Q: The target is phospholipase A2, with this sequence: MKGLFMLAWLLACSVPAVPGSLLDLKSMIEKVTGKPALKSYGFYGCHCGWGGRGTPKDGTDWCCWKHDRCYAQLETQDCDVLTQAYRYRVAWGFVICEHGSRCQRQLCACDQKFVYCLKRNMRSYNPLYQYFPNFLCT

The starting binder is: QKSSKEKIEELVKELKKLIKKGKFEEAQQALKEFMKEMDDPSQEALILKIIAKMMKMQKKMEGLESFEFIFEFEEDDEEFDEEDKQ

Here is the predicted structure of the unmutated complex.
Amino acid sequence: MKGLFMLAWLLACSVPAVPGSLLDLKSMIEKVTGKPALKSYGFYGCHCGWGGRGTPKDGTDWCCWKHDRCYAQLETQDCDVLTQAYRYRVAWGFVICEHGSRCQRQLCACDQKFVYCLKRNMRSYNPLYQYFPNFLCT
Amino acid sequence: QKSSKEKIEELVKELKKLIKKGKFEEAQQALKEFMKEMDDPSQEALILKIIAKMMKMQKKMEGLESFEFIFEFEEDDEEFDEEDKQ
Repeated sequence: MKGLFMLAWLLACSVPAVPGSLLDLKSMIEKVTGKPALKSYGFYGCHCGWGGRGTPKDGTDWCCWKHDRCYAQLETQDCDVLTQAYRYRVAWGFVICEHGSRCQRQLCACDQKFVYCLKRNMRSYNPLYQYFPNFLCT
Repeated sequence: QKSSKEKIEELVKELKKLIKKGKFEEAQQALKEFMKEMDDPSQEALILKIIAKMMKMQKKMEGLESFEFIFEFEEDDEEFDEEDKQ
């Protein structure tokens, strides 16, 4: 009877899927910076999050600009940057990308470089840029 | 007073409309304004799913610009509609 309940529970756990790469990125940002990823960096400046144009506003925004370009390069190599899950761990403040396919390793490396860049720029993080209006991105 | 899920449903409809018209910057700004005003941590996973879907829709439109792609976007509303109808 317990085995049947466990099996039914596992079959009934059909939760809406968040794309694996975005979950990995969110987790890595939060572990390295200590900030909530979506609110702190999801809409920051002109280049953090969905879309982007104009001159990056500051160091944090430049991290996002470089990250966008890293993803764009991977997309030219047929990597699905929005859905490809990878494995990583954090030890003593360092991100360690674990073994995987070429796309998994390269995507993890893009995110690794990004979160190190974010950490280096945390002292200049500007809350006024947290939800920066797009029309001011020139 | 509307629930967080109802507000998100309205947002999704607006985002789809803007993206289908090629108004990607307006869609991005609409999401940004929504997140500025609506803060419910229990909905974070749903918001991430929405962001990923909208980015994929934009890439699909940009990748198909050399084709006549205007007839293509009627199609896979089911992922969002299932949440709307439950």

A: Every structure and effect on binding described here comes from computation, not experiment.

Q: If L to F at position 31 and E to D at position 44 go into the binder, is the complex more or less stable?

A: More stable, as predicted. In the binder's second helix, F31 keeps leucine's contacts with target F43 and W50, and its ring may suit these aromatics better. In the third helix, D44 keeps the salt bridge to target K26. The pose shifts, and binder K32 gains a hydrogen bond to the backbone of target G45. Neither substitution can be credited alone, and both enter the parent sequence, the best design so far.

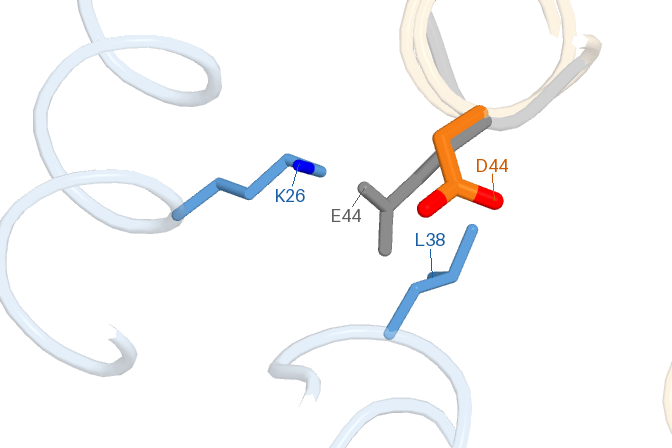
E to D at position 44 near target K26 and L38, with the old binder overlaid on the new pose, the old side chain gray, the new orange and target residues blue. Throughout, dashed lines are the polar contacts of just the one model drawn; the description keeps to bonds found in a majority of the models.

Q: How would you characterise the impact of K to A at position 36 and K to D at position 85?

A: The modelled bound state is essentially unaltered. Despite a shifted pose, A36 touches target Y131 as lysine does, and position 85 has no steady target contact either way. The parent sequence stays.

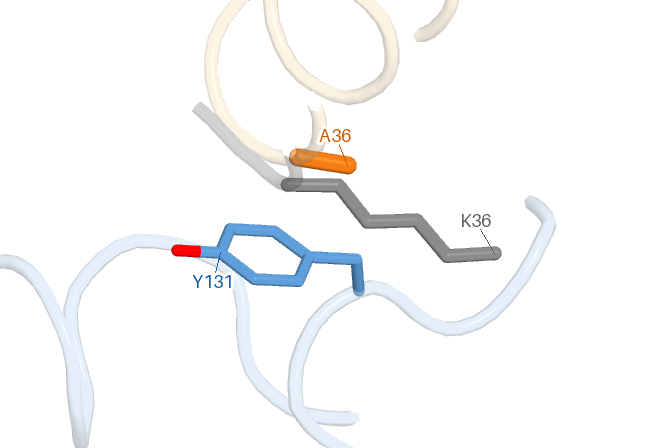
K to A at position 36, beside target Y131.

Q: Tighter or looser binding after K to V at position 16 and A to Q at position 52?

A: Neither, really, in the prediction. V16 gains contact with target M6. Where alanine only grazes the target, Q52 rests on its L22 and hydrogen-bonds to its L82 backbone. The added contacts bring no clear benefit, and neither substitution is kept.

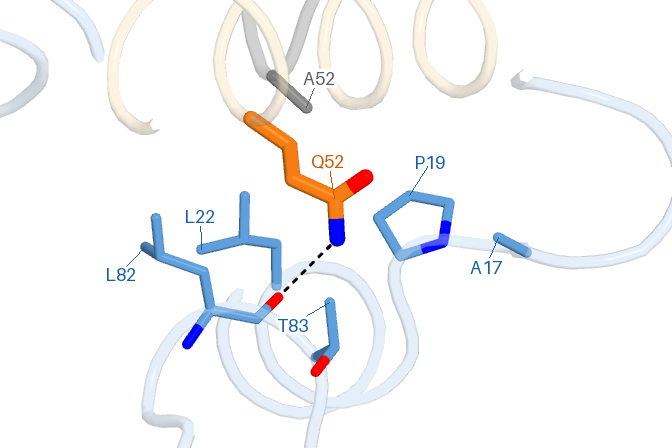
A to Q at position 52, with target P19, L22, L82 and T83.

Q: Consider Q to D at position 58 and K to L at position 85. Do they raise, lower or preserve binding?

A: They lower predicted binding sharply. Binder Q58 hydrogen-bonds to target W50, whereas the shorter, charged D58 only brushes target G51. The pose moves, and binder I19 and A27 also lose W50. Since position 85 makes no steady contact, D58 is the likelier cause. Both are dropped.

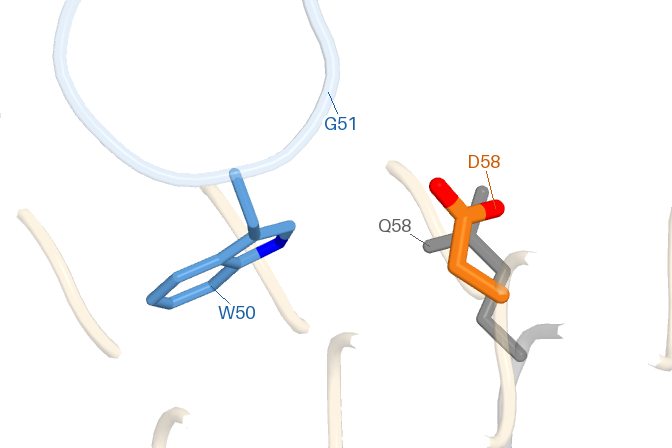
Q to D at position 58, near target W50 and G51.

Q: How would A to R at position 27 and M to V at position 55 change the interaction?

A: They are predicted to weaken it greatly. R27 still touches target W50, and V55 still touches W50 and L82, but the pose shifts and binder K32 stops packing against target F132. Arginine may crowd the site, or valine may fill it poorly; the contacts don't settle which. Neither is kept.

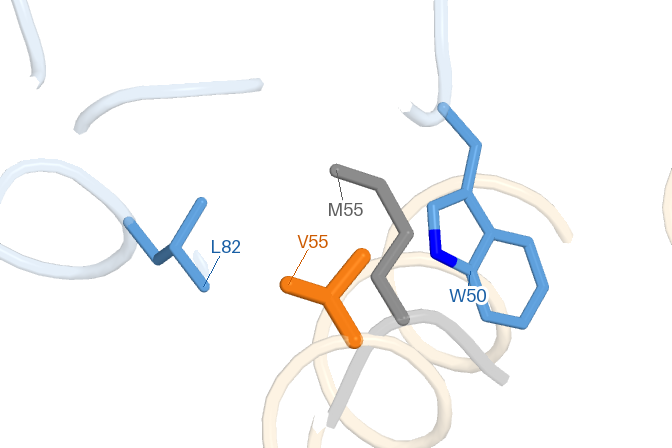
M to V at position 55, with target W50 and L82.

Q: With M to W at position 35 and D to Y at position 44, is the complex more or less stable?

A: Far less stable, by prediction. In the parent sequence, M35 lies against target F43 and D44 pairs with target K26. The variant cannot be placed reliably, so its contacts are unknown. Added bulk or the lost charge could be responsible, and the pair is discarded.

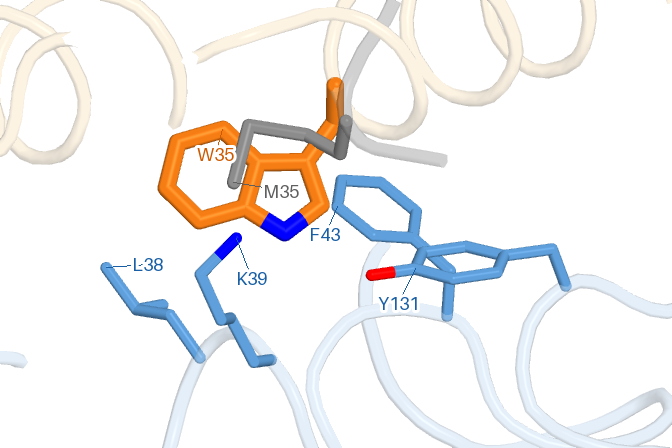
M to W at position 35, with target L38, K39, F43 and Y131.

Q: What is the impact on the bound state of Q to E at position 28 and K to L at position 36?

A: The modelled bound state is strongly destabilised. E28 keeps target W50 and adds a hydrogen bond to target N134, while L36 still touches target Y131. However, the pose shifts, and binder K32 loses its hydrogen bonds to the target backbone at F43 and G45, which may explain the drop. The parent sequence stays.

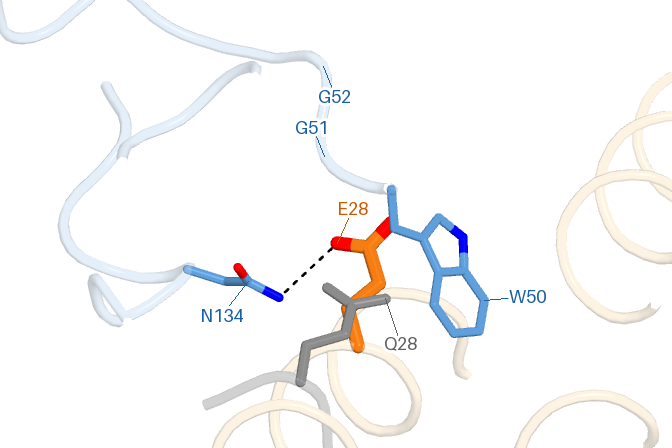
Q to E at position 28, near target W50, G51, G52 and N134.

Q: Tighter or looser after K to R at position 32 and E to A at position 79?

A: Looser, the prediction says. Binder K32 hydrogen-bonds to target N134 and to the backbone of F43, G45 and F132. In a shifted pose, R32 keeps all but the G45 bond. Position 79 has no steady contact, so lysine's compact tip probably fits these carbonyls better. Neither is kept.

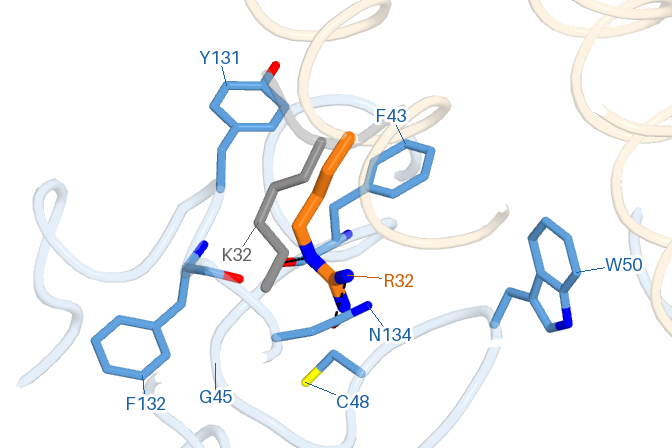
K to R at position 32, among target F43, G45, Y131, F132 and N134.

Q: Consider A to N at position 45 and L to V at position 48. Do they raise, lower or preserve binding?

A: They raise predicted binding. Both sit in the binder's third helix, facing helical parts of the target. Alanine has no steady contact, but N45 touches target L23 and hydrogen-bonds to K26. L48 touches target L22 and K26, whereas V48 nestles against L22, L23 and L38. Binder D44 no longer packs against K26. Matching a polar group to the lysine and a hydrophobic one to the leucines plausibly helps, though their shares are unknown. Both join the parent sequence.

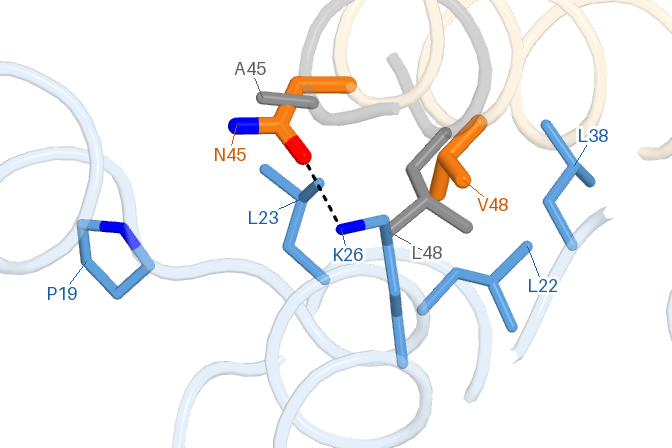
L to V at position 48 and A to N at position 45, with target L22, L23, K26 and L38.

Q: How would I to M at position 51 and K to I at position 56 change the interaction?

A: They likely wouldn't change it, going by the prediction. M51 reaches target F43 and W50, which isoleucine only skims, and I56 touches target L82 as lysine does. The extra hydrophobic contact brings no evident gain, so the parent sequence stays.

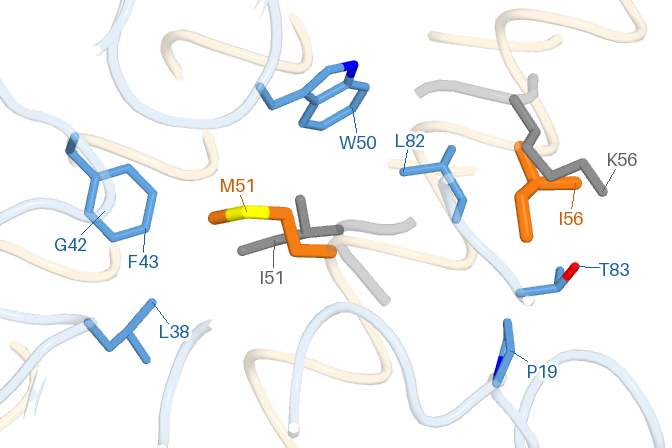
I to M at position 51 and K to I at position 56, with the old binder overlaid on the new pose, near target F43, W50 and L82.

Q: If K to A at position 36 and M to L at position 54 go in, is the complex more or less stable?

A: About equally stable, as modelled. A36 retains target Y131 and L54 retains target W50, although binder L15 loses touch with W50. Leucine seems an adequate hydrophobic stand-in, but neither substitution is adopted.

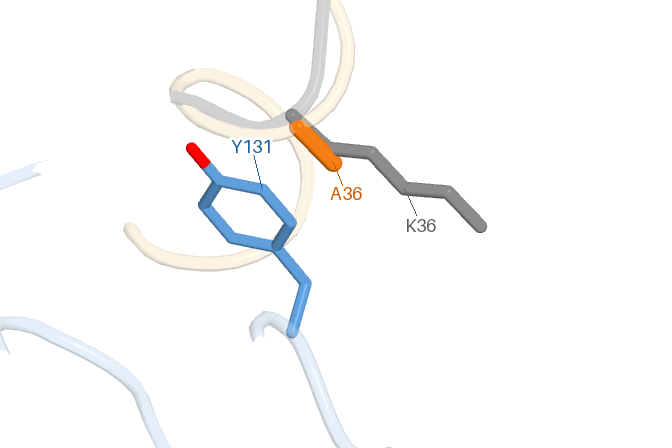
K to A at position 36, next to target Y131.

Q: How would you characterise the impact of M to F at position 54 and M to K at position 55?

A: The predicted bound state is destabilised. F54 still meets target W50, and K55 still meets W50 and L82, so the contacts alone don't explain it. A charge between hydrophobic residues may be costly, or the rigid ring may fit poorly. Both are dropped.

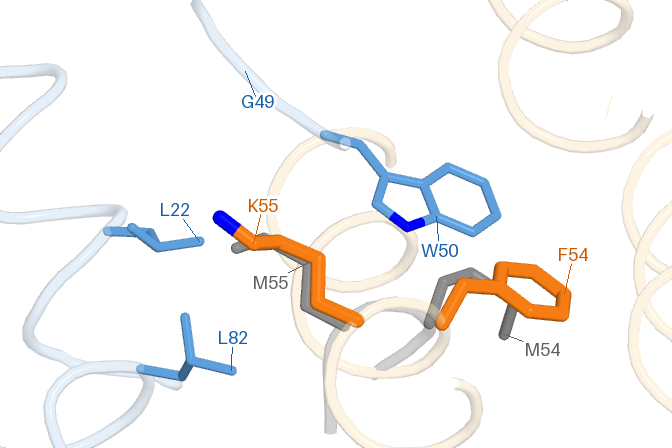
M to K at position 55 and M to F at position 54, with target L22, W50 and L82.

Q: Tighter or looser after Q to W at position 28 and K to H at position 59?

A: Looser, as predicted. W28 extends beyond target W50 to F43 and G49, but binder K32 stops packing against target Y131 and F132. H59 loses lysine's salt bridge to target E75, as might be expected of a shorter, mostly neutral side chain. Either loss could matter, and neither substitution is kept.

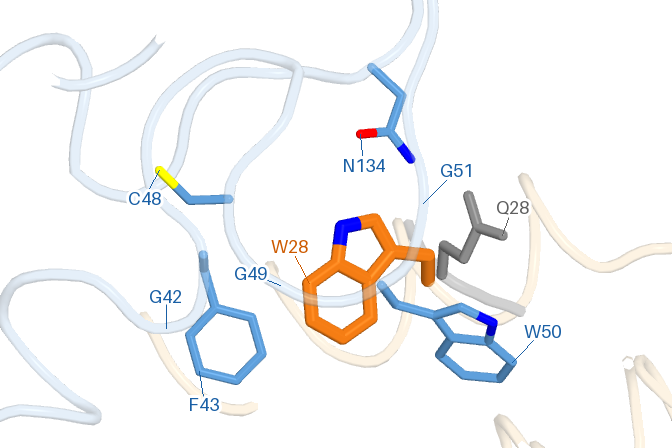
Q to W at position 28, near target F43, G49, W50 and N134.

Q: Consider K to A at position 36 and F to L at position 80. Do they raise, lower or preserve binding?

A: They preserve predicted binding. A36 again touches target Y131, suggesting that lysine's charge is dispensable here, and position 80 has no steady contact with either residue. The parent sequence stays.

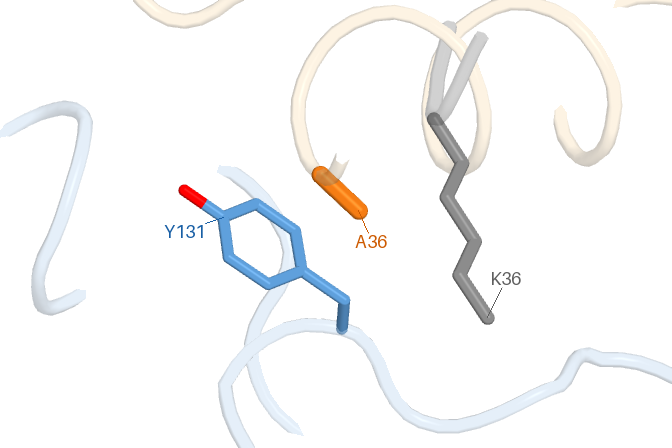
K to A at position 36, alongside target Y131.

Q: How would A to Q at position 52 and M to L at position 54 change the interaction?

A: The prediction shows little change. Q52 reaches further than alanine, resting on target L22, L82 and T83. L54 keeps target W50 while binder L15 loses it. Again glutamine adds contact without clear benefit, and the pair is not adopted.

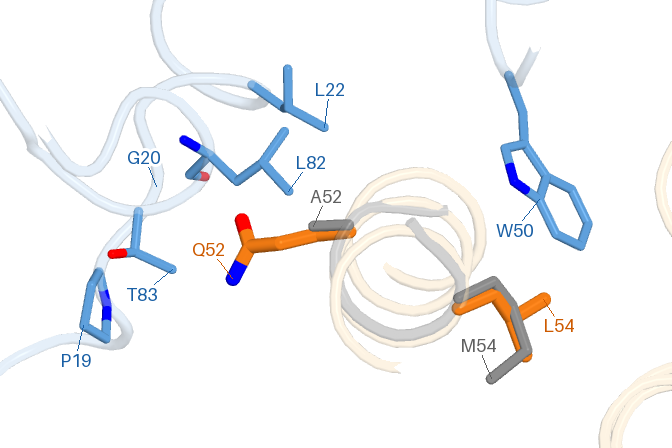
A to Q at position 52 and M to L at position 54, with target L22, W50, L82 and T83.

Q: With M to L at position 54 and E to D at position 74, is the complex more or less stable?

A: About equally stable, by prediction. L54 holds target W50 as methionine does, binder L15 again loses that contact, and position 74 has no steady contact before or after. The parent sequence stays.

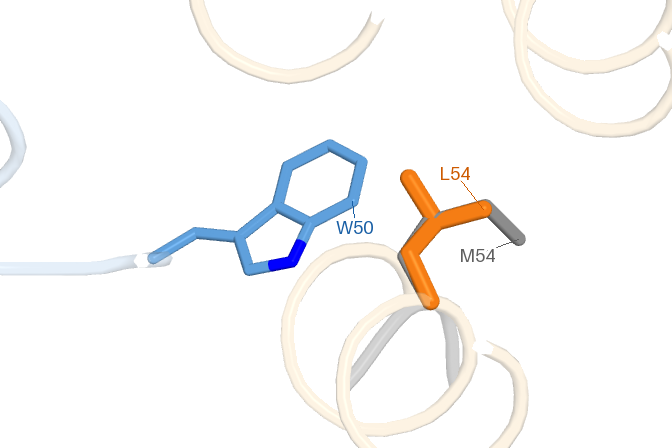
M to L at position 54, beside target W50.

Q: Which design is best overall?

A: The one with F31, D44, N45 and V48, which is predicted to bind better than the start: QKSSKEKIEELVKELKKLIKKGKFEEAQQAFKEFMKEMDDPSQDNLIVKIIAKMMKMQKKMEGLESFEFIFEFEEDDEEFDEEDKQ

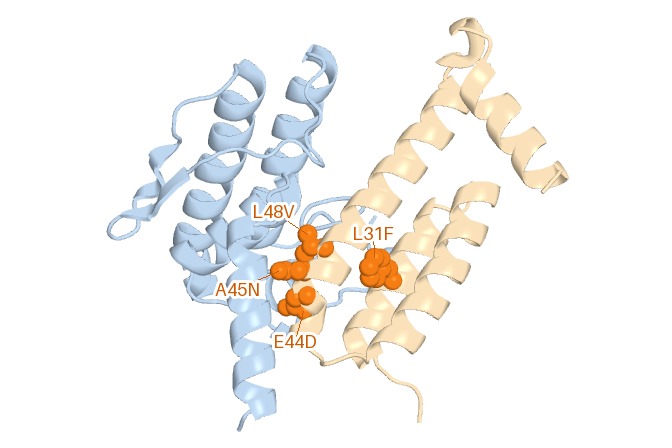
The whole final complex, with the target pale blue, the binder pale orange and side chains that differ from the start as orange spheres.

Q: What does this target want from a binder?

A: The predictions favor a hydrophobic surface around target F43 and W50, supplied by binder F31, M35, M55 and M or L at position 54, with a small A27 and a hydrogen bond from Q58. They favor lysine at position 32 for the target's backbone carbonyls, and K59 opposite target E75. They also favor binder V48 against the target's L22, L23 and L38, together with N45 bonding to its K26.

Substitutions came in pairs, so the warnings are tentative. The predictions disfavor designs that disturb binder K32, shorten Q58 to aspartate, replace Q28, M55 or K59 as tried here, or add bulk at positions 27, 35 and 44. Alanine suffices at position 36, and extra contact from positions 51 and 52 shows no clear predicted gain.